# Fitting a nanobody to a charged face of a KTSC domain

How does a protein grip a surface that is already comfortable in water? Our target, a KTSC domain-containing protein, presents arginines and lysines interspersed with a glutamate, a histidine and a few hydrophobic side chains. A binder that covers these groups must make up for the water it displaces.

The target sequence: MTLSSREIAAVDYDPNALRLEVELRKGGVYEILGVPETIYQTLITSQSPGTYYHLHIRKGGYRMTRLR

The starting nanobody: QVQLVESGGGMVQPGGSLRLSCAASGFTFSDYYMSWVRRAPGKGPEWVSDILPDGGSTWYADSVKGRFTISRDNAKNTLYLQMNSLKPEDTALYYCARDDEDYSPRGSHWGQGTQVTVSS

Every structure here is modelled rather than measured, so read each change in binding as a prediction. Each round mutates the parent, meaning the best binder so far. Residues are numbered sequentially along each chain, without an antibody numbering scheme.

## CDR1 and CDR2 against the target's loops and helix

Round 1. The binder's Tyr33, in CDR1, hydrogen-bonds to the target's Glu7 and rests against Glu7, Lys26, His54 and Arg58. Can you tell me whether the p.Tyr33Lys variant is predicted to bind less or more avidly than the parent?

Result: Far less avidly, by prediction, so the parent stays. No reliable pose emerges. Lysine could in principle pair with the target's Glu7, but it probably fills the ring's space poorly and brings positive charge close to Lys26 and Arg58.

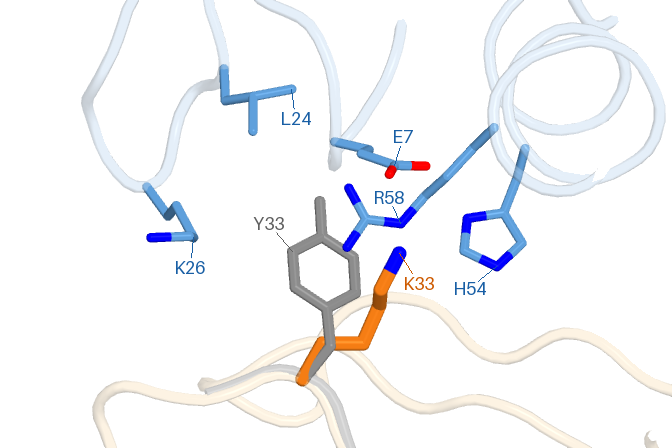
The p.Tyr33Lys site, with the old side chain gray, the new one orange, and target residues Glu7, Leu24, Lys26, His54 and Arg58 blue. Throughout, dashed lines are the polar contacts of just the one model drawn; only those that persist from model to model count as bonds in the text.

Round 2. Take the same tyrosine, lying among the same target residues. What happens to predicted affinity when p.Tyr33Arg is introduced?

Result: Predicted affinity falls steeply, and we keep Tyr33. This variant cannot be placed with confidence either. Arginine has a flat, hydrogen-bonding tip, but a flexible cation seems a poor substitute for a neutral ring among basic neighbours.

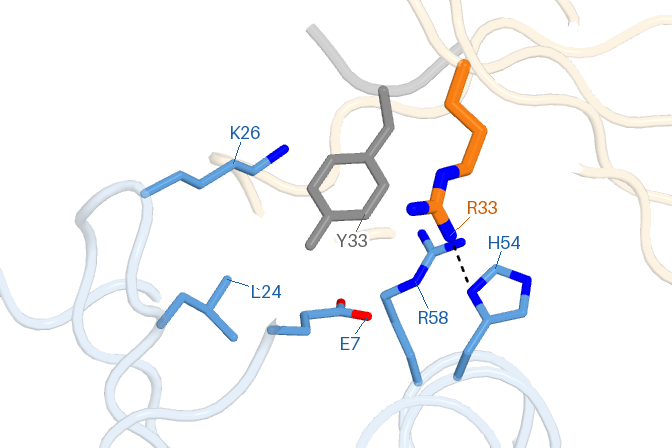
The p.Tyr33Arg site with target residues Glu7, Leu24, Lys26, His54 and Arg58.

Round 3. In CDR2, the backbone of Gly56 hydrogen-bonds to the target's Arg6. Would the p.Gly56Arg variant be expected to bind less well than the parent?

Result: Yes, far less well in the prediction, so glycine stays. With no dependable pose, we can only infer why. Glycine permits backbone angles that other residues resist, and the added arginine may also repel the target's Arg6.

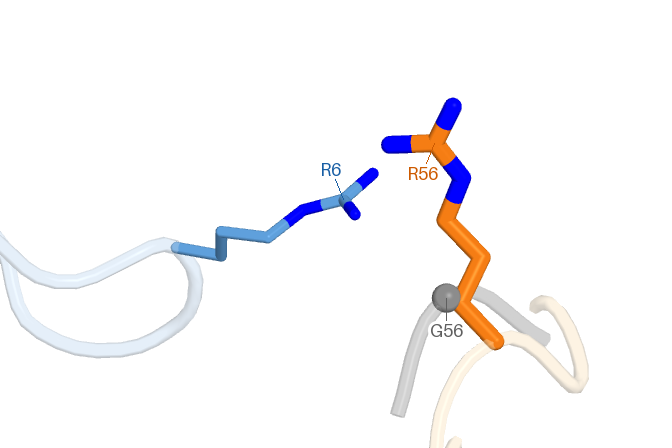
The p.Gly56Arg site beside target Arg6.

Round 4. The binder's Asp50 hydrogen-bonds to the target's His54 and forms a salt bridge with Lys59, while the binder's Tyr33 also leans on that histidine. Would p.Tyr33Leu together with p.Asp50Ser make the binder better?

Result: Probably not; it looks far worse, and neither mutation is kept. The binding arrangement becomes uncertain. Leucine lacks the ring and hydroxyl, and serine lacks the charge, but we cannot divide the blame between them.

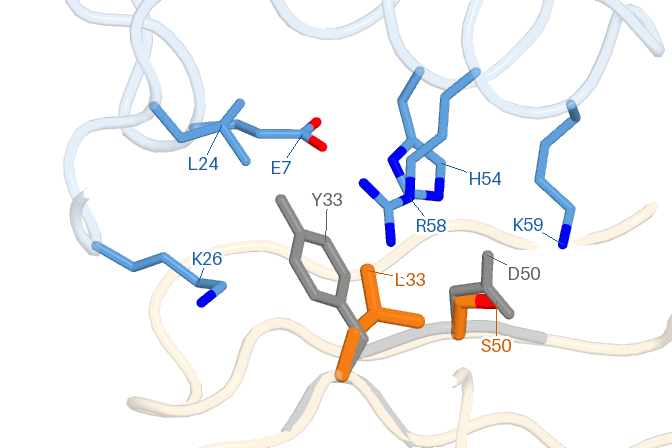
The p.Tyr33Leu and p.Asp50Ser sites with target residues including Glu7, His54, Arg58 and Lys59.

Round 5. Leu52 of CDR2 lies against the target's Arg6 and Glu7. What is the expected binding outcome of p.Leu52Phe?

Result: Probably diminished binding, though less severely than in the preceding rounds. We keep leucine. The variant has no trustworthy pose; since both residues are hydrophobic, the ring's size or shape is the likelier difficulty.

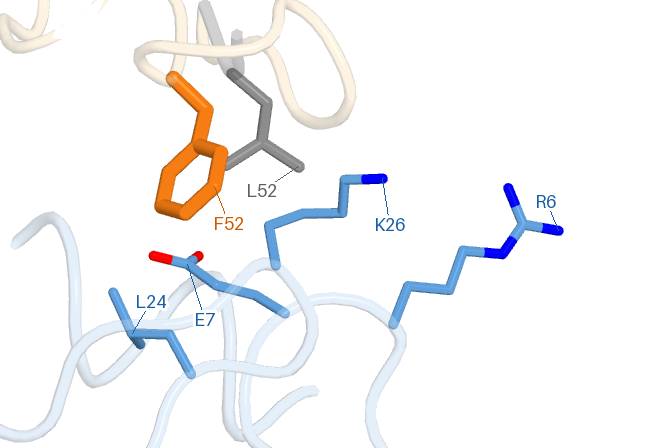
The p.Leu52Phe site with target residues Arg6, Glu7, Leu24 and Lys26.

Round 6. Return to the binder's Asp50, which engages His54 and Lys59 on the target. Would you expect the p.Asp50His variant to bind less or more avidly than the parent?

Result: Far less avidly, as modelled, so the starting design remains the parent. No convincing complex appears. Histidine is bulkier and carries no negative charge, so it presumably forfeits the salt bridge and may crowd the site.

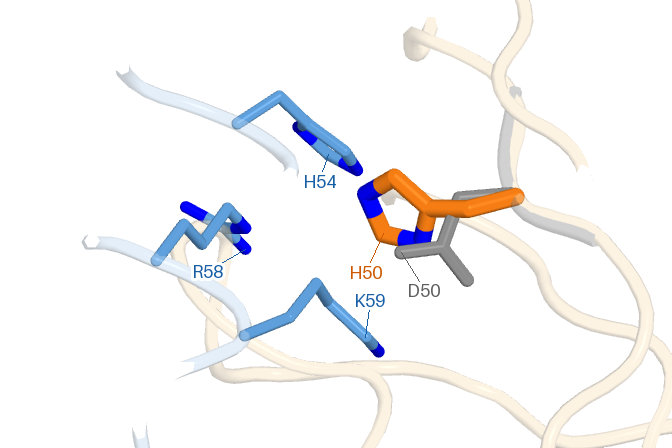
The p.Asp50His site with target residues His54, Arg58 and Lys59.

## CDR3 along the target's C-terminal strand

Round 7. Ser104, in CDR3, makes no lasting contact with the target. What happens to predicted affinity when the binder receives p.Ser104Pro?

Result: Predicted affinity rises, and this variant becomes the parent. Pro104 rests against the target's Arg63. Nearby, the binder's Glu101 gains a hydrogen bond to target Tyr30, and the binder's Tyr103 meets target Gly61. Proline restricts its own backbone, so it may hold the loop in a shape that also serves its neighbours.

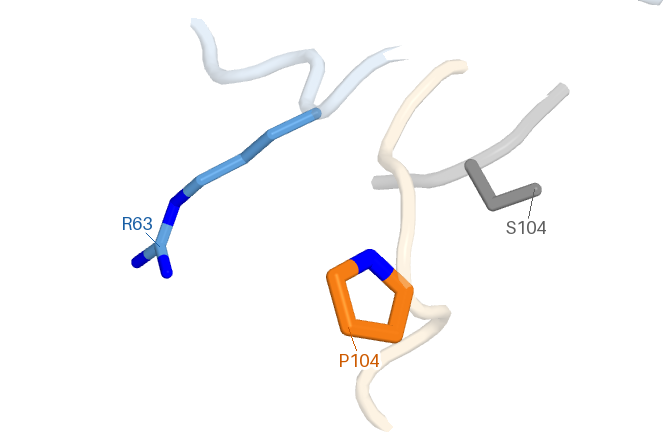
The p.Ser104Pro site with target Arg63.

Round 8. The binder's Asp99 forms a salt bridge with target Arg58, while its Asp102 only grazes target Met64. Would a variant carrying p.Asp99Glu and p.Asp102Glu bind less well than the parent?

Result: No, it is predicted to bind better, and both mutations go forward. Glu99 pairs with target Lys59. Glu102 lies against target Thr65 and hydrogen-bonds to the backbone of Arg66, and the binder's Glu101 gains a salt bridge to that arginine. Each mutation keeps the charge and adds a methylene group, which suggests that reach matters, although this round cannot say at which position.

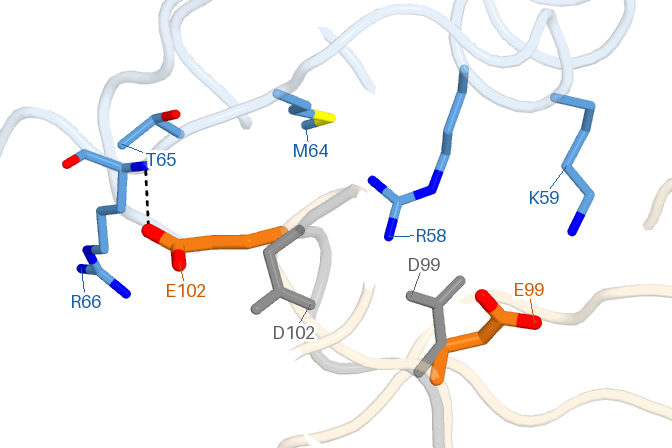
The p.Asp99Glu and p.Asp102Glu sites with target residues Arg58, Lys59, Met64, Thr65 and Arg66.

Round 9. The binder's Glu102 now contacts Thr65 and the Arg66 backbone in the target's strand. Would p.Glu102Asp, with Glu99 left in place, make the binder better?

Result: Probably not; it looks worse, so Glu102 stays. Aspartate merely brushes the target's Met64, Thr65 and Arg66, apparently too short to keep the hydrogen bond. This isolates a contribution from the longer side chain at position 102, while leaving the separate value of Glu99 unsettled.

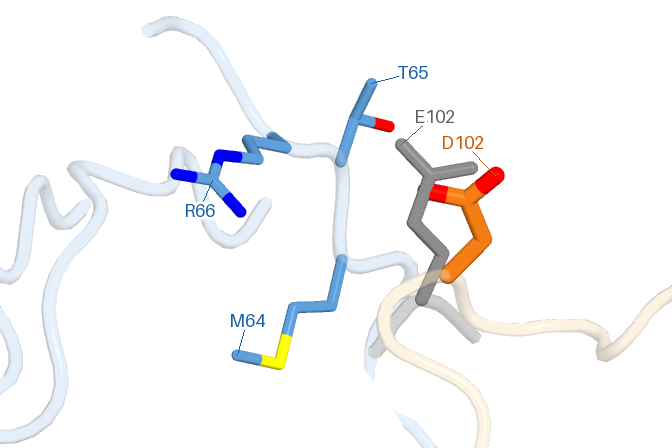
The p.Glu102Asp site with target residues Met64, Thr65 and Arg66.

Round 10. The binder's Pro104 sits against the target's positively charged Arg63. What binding outcome do you expect from p.Pro104Asp?

Result: Probably diminished binding, and proline is retained. Asp104 finds no stable partner. The binder's Glu99 gains a salt bridge to target Arg58, but its Glu101 loses hold of target Tyr30 and its Glu102 no longer rests on target Thr65. Since both serine and aspartate trail proline, loop shape and packing seem to matter more here than polarity or opposite charge.

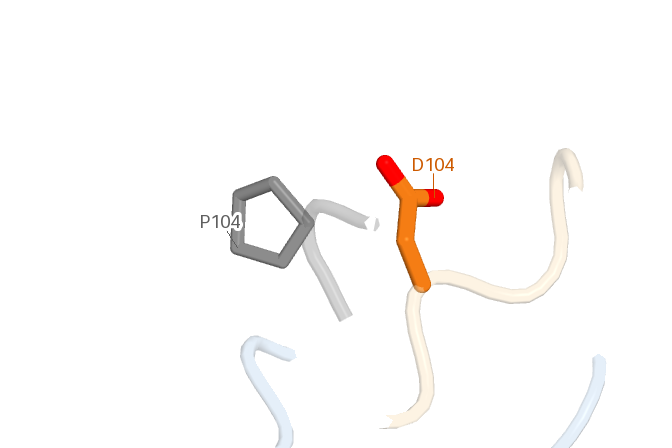
The p.Pro104Asp site, with no target residue near enough to be drawn.

## The CDR1 rim and the CDR2 tryptophan

Round 11. Asp31 of CDR1 makes only glancing contact with the target's Lys26. Can you say whether the p.Asp31Glu variant is predicted to bind less or more avidly than the parent?

Result: About equally avidly, by prediction, and the parent is unchanged. Glu31 still only skims that lysine. Lengthening an acid seems to achieve little unless it brings a partner properly within reach.

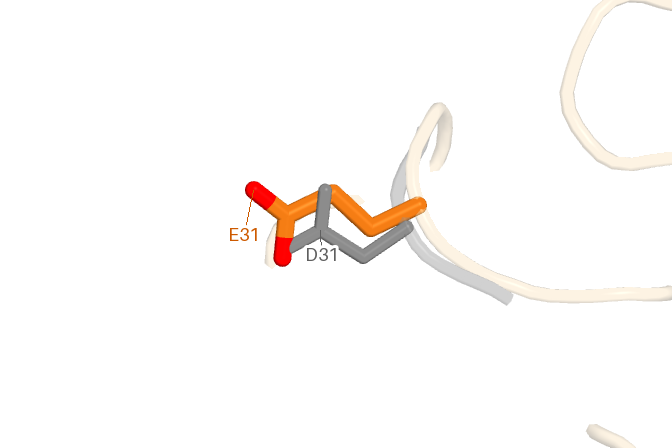
The p.Asp31Glu site, with no target residue within drawing distance.

Round 12. The binder's Trp59 spreads its rings across the target's Glu7, His54 and Leu55. What happens to computed affinity with p.Trp59Ser?

Result: Computed affinity falls sharply, so tryptophan stays. The variant has no well-defined pose. Serine is small and polar, and probably leaves bare the helical surface that the indole covers.

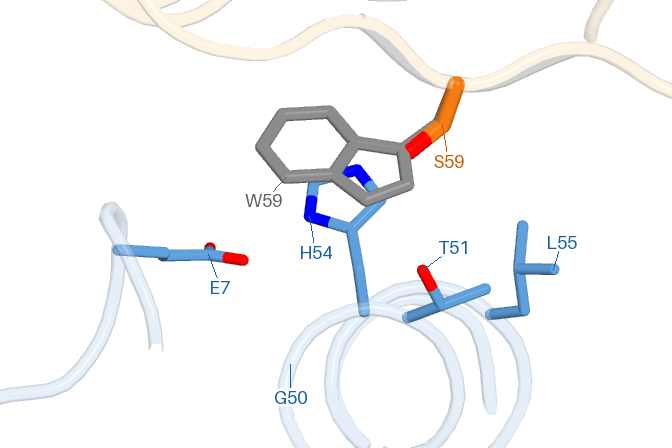
The p.Trp59Ser site with target residues Glu7, Gly50, Thr51, His54 and Leu55.

Round 13. Consider that tryptophan alongside the binder's Glu101, which forms salt bridges with target Lys26 and Arg66 and both touches and hydrogen-bonds to Tyr30. Would a variant with p.Trp59Arg and p.Glu101Asp bind less well than the parent?

Result: Yes, it is predicted to bind far less well, and both mutations are dropped. No reliable complex is available to inspect. Arginine may pack poorly on the helix and aspartate may fall short of its partners, but their effects cannot be separated.

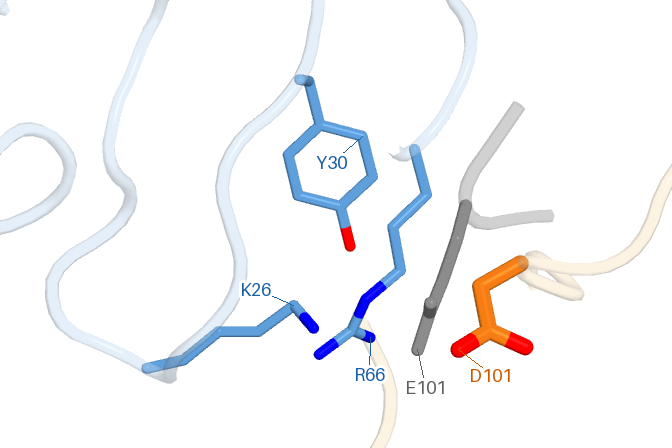
The p.Glu101Asp site with target residues Lys26, Tyr30 and Arg66.

Round 14. The parent's Trp59 still covers target Glu7, His54 and Leu55. Would p.Trp59Lys alone make the binder better?

Result: Probably not; it looks far worse, and the parent stands. Again the pose is uncertain, and the chance to pair with target Glu7 apparently does not compensate. Serine, arginine and lysine all lack a broad aromatic face, which is the simplest explanation that fits all three variants.

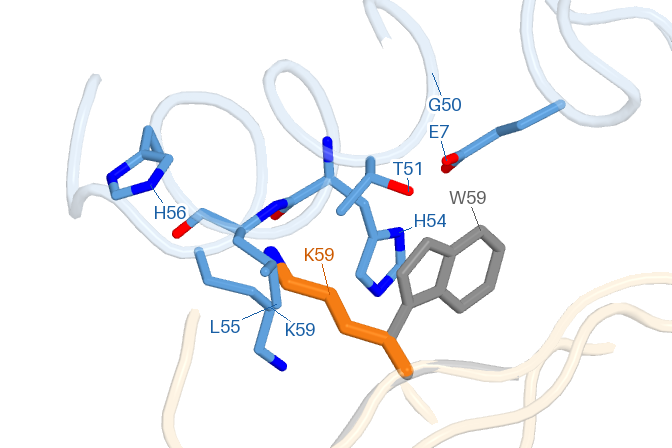
The p.Trp59Lys site with target residues including Glu7, His54, Leu55 and Lys59.

## CDR3 between the target's helix and strand

Round 15. The binder's Tyr103 rests on target Gly61 and shares a backbone-to-backbone hydrogen bond with target Met64. What is the expected binding outcome of p.Tyr103Trp?

Result: Probably greatly diminished binding, so we keep tyrosine. Without a credible pose, the contacts cannot settle why. The larger indole may fit badly against the target's loop and pull the two backbones out of alignment.

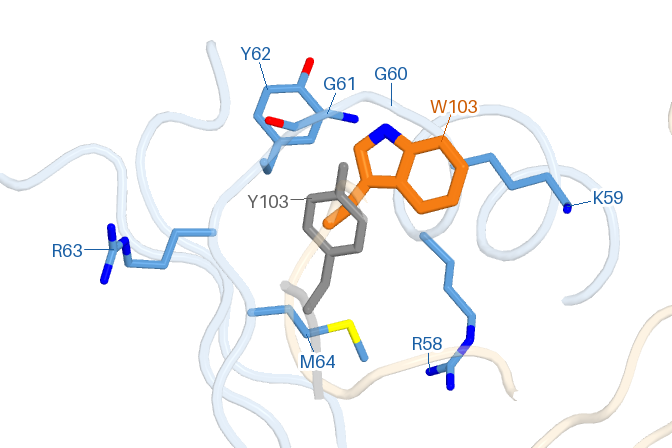
The p.Tyr103Trp site with the target segment from Arg58 to Met64.

Round 16. Gly107 of CDR3 has no consistent partner on the target. Do you expect the p.Gly107Tyr variant to bind less or more avidly than the parent?

Result: More avidly, as modelled, and it becomes the parent. Tyr107 hydrogen-bonds to target Lys59. The binder's Glu99 adds a salt bridge to target Arg58, and its Arg106 hydrogen-bonds to that residue's backbone. There are costs: these two arginines bring like charges close, and the binder's Glu101 no longer lies against target Tyr30. The added bonds around the helix presumably outweigh them.

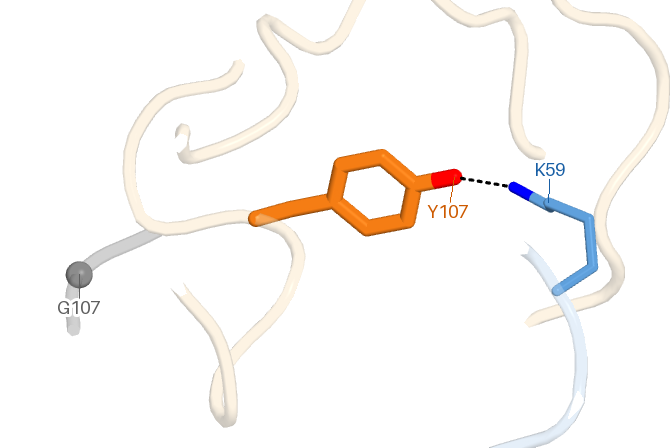
The p.Gly107Tyr site with target Lys59.

## The CDR2 turn and its flanks

Round 17. The binder's Ser57 lightly brushes the target's Arg6. What happens to predicted affinity when p.Ser57Arg is introduced?

Result: Predicted affinity falls a long way, and serine stays. The variant cannot be reliably positioned. Serine has little contact to lose, so the likelier cause is what arginine adds: bulk and positive charge beside a target arginine.

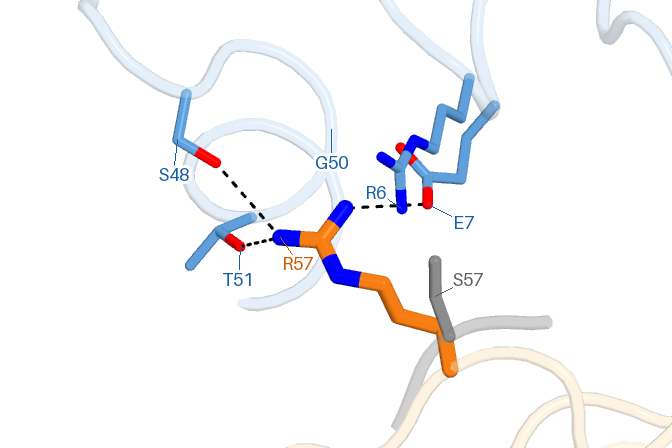
The p.Ser57Arg site with target residues Arg6, Glu7, Ser48, Gly50 and Thr51.

Round 18. The binder's Asp50 still engages target His54 and Lys59, and its Gly56 backbone bonds to target Arg6. Would a variant with p.Asp50Phe and p.Gly56Gln bind less well than the parent?

Result: Yes, far less well by prediction, and neither mutation is carried forward. The pose is unresolved. Phenylalanine cannot form a salt bridge, and glutamine may strain the turn. Both ideas agree with the earlier variants at these positions, but either mutation could dominate.

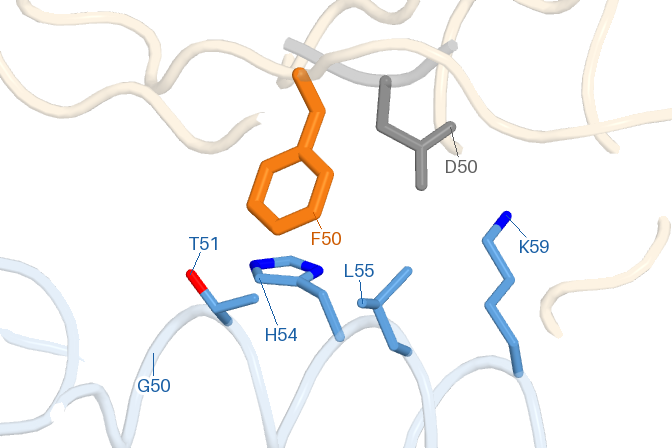
The p.Asp50Phe site with target residues Gly50, Thr51, His54, Leu55 and Lys59.

## The whole interface

The best design is the parent from round 16, carrying p.Asp99Glu, p.Asp102Glu, p.Ser104Pro and p.Gly107Tyr, all in CDR3. Its interface is modelled with confidence, and it is predicted to bind far better than the start.

Its sequence: QVQLVESGGGMVQPGGSLRLSCAASGFTFSDYYMSWVRRAPGKGPEWVSDILPDGGSTWYADSVKGRFTISRDNAKNTLYLQMNSLKPEDTALYYCAREDEEYPPRYSHWGQGTQVTVSS

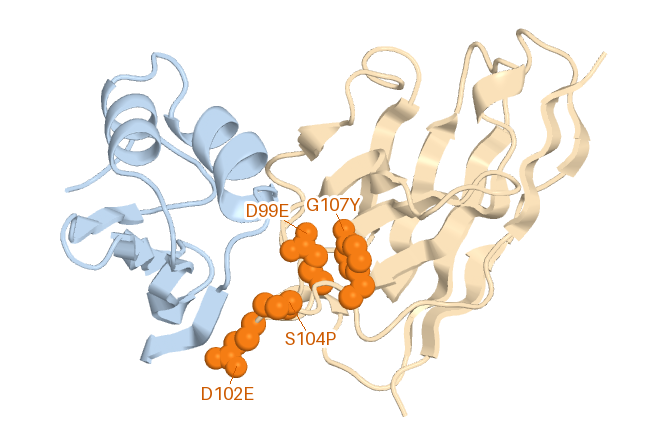
The whole complex, with the target pale blue, the binder pale orange and the side chains that differ from the start as orange spheres.

So what does this target want? Around its Glu7, His54 and Lys59, the predictions favor a binder with aromatic Tyr33 and Trp59 and acidic Asp50. Beside the target's Arg6, they favor leucine at binder position 52 and small residues at 56 and 57. The binder's Trp47 and Pro53 also touch the target, but their importance is untested.

In CDR3, the predictions favor acids that reach their partners. Glu102, the best-supported case, bonds to the target's strand, while Glu99 pairs with target Arg58 and Lys59, and Glu101 with target Arg66. They also favor tyrosine at binder position 103 against target Met64, proline at 104 against target Arg63, and tyrosine at 107 to hydrogen-bond with target Lys59.

The predictions argue against positive side chains at binder positions 33, 56, 57 and 59, against losing the acid at 50, and against bulkier aromatic residues at 52 and 103. Nor does an acid suit every position, as 104 shows. On this basic surface, they favor negative charge placed within reach of a partner, supported by well-fitted rings.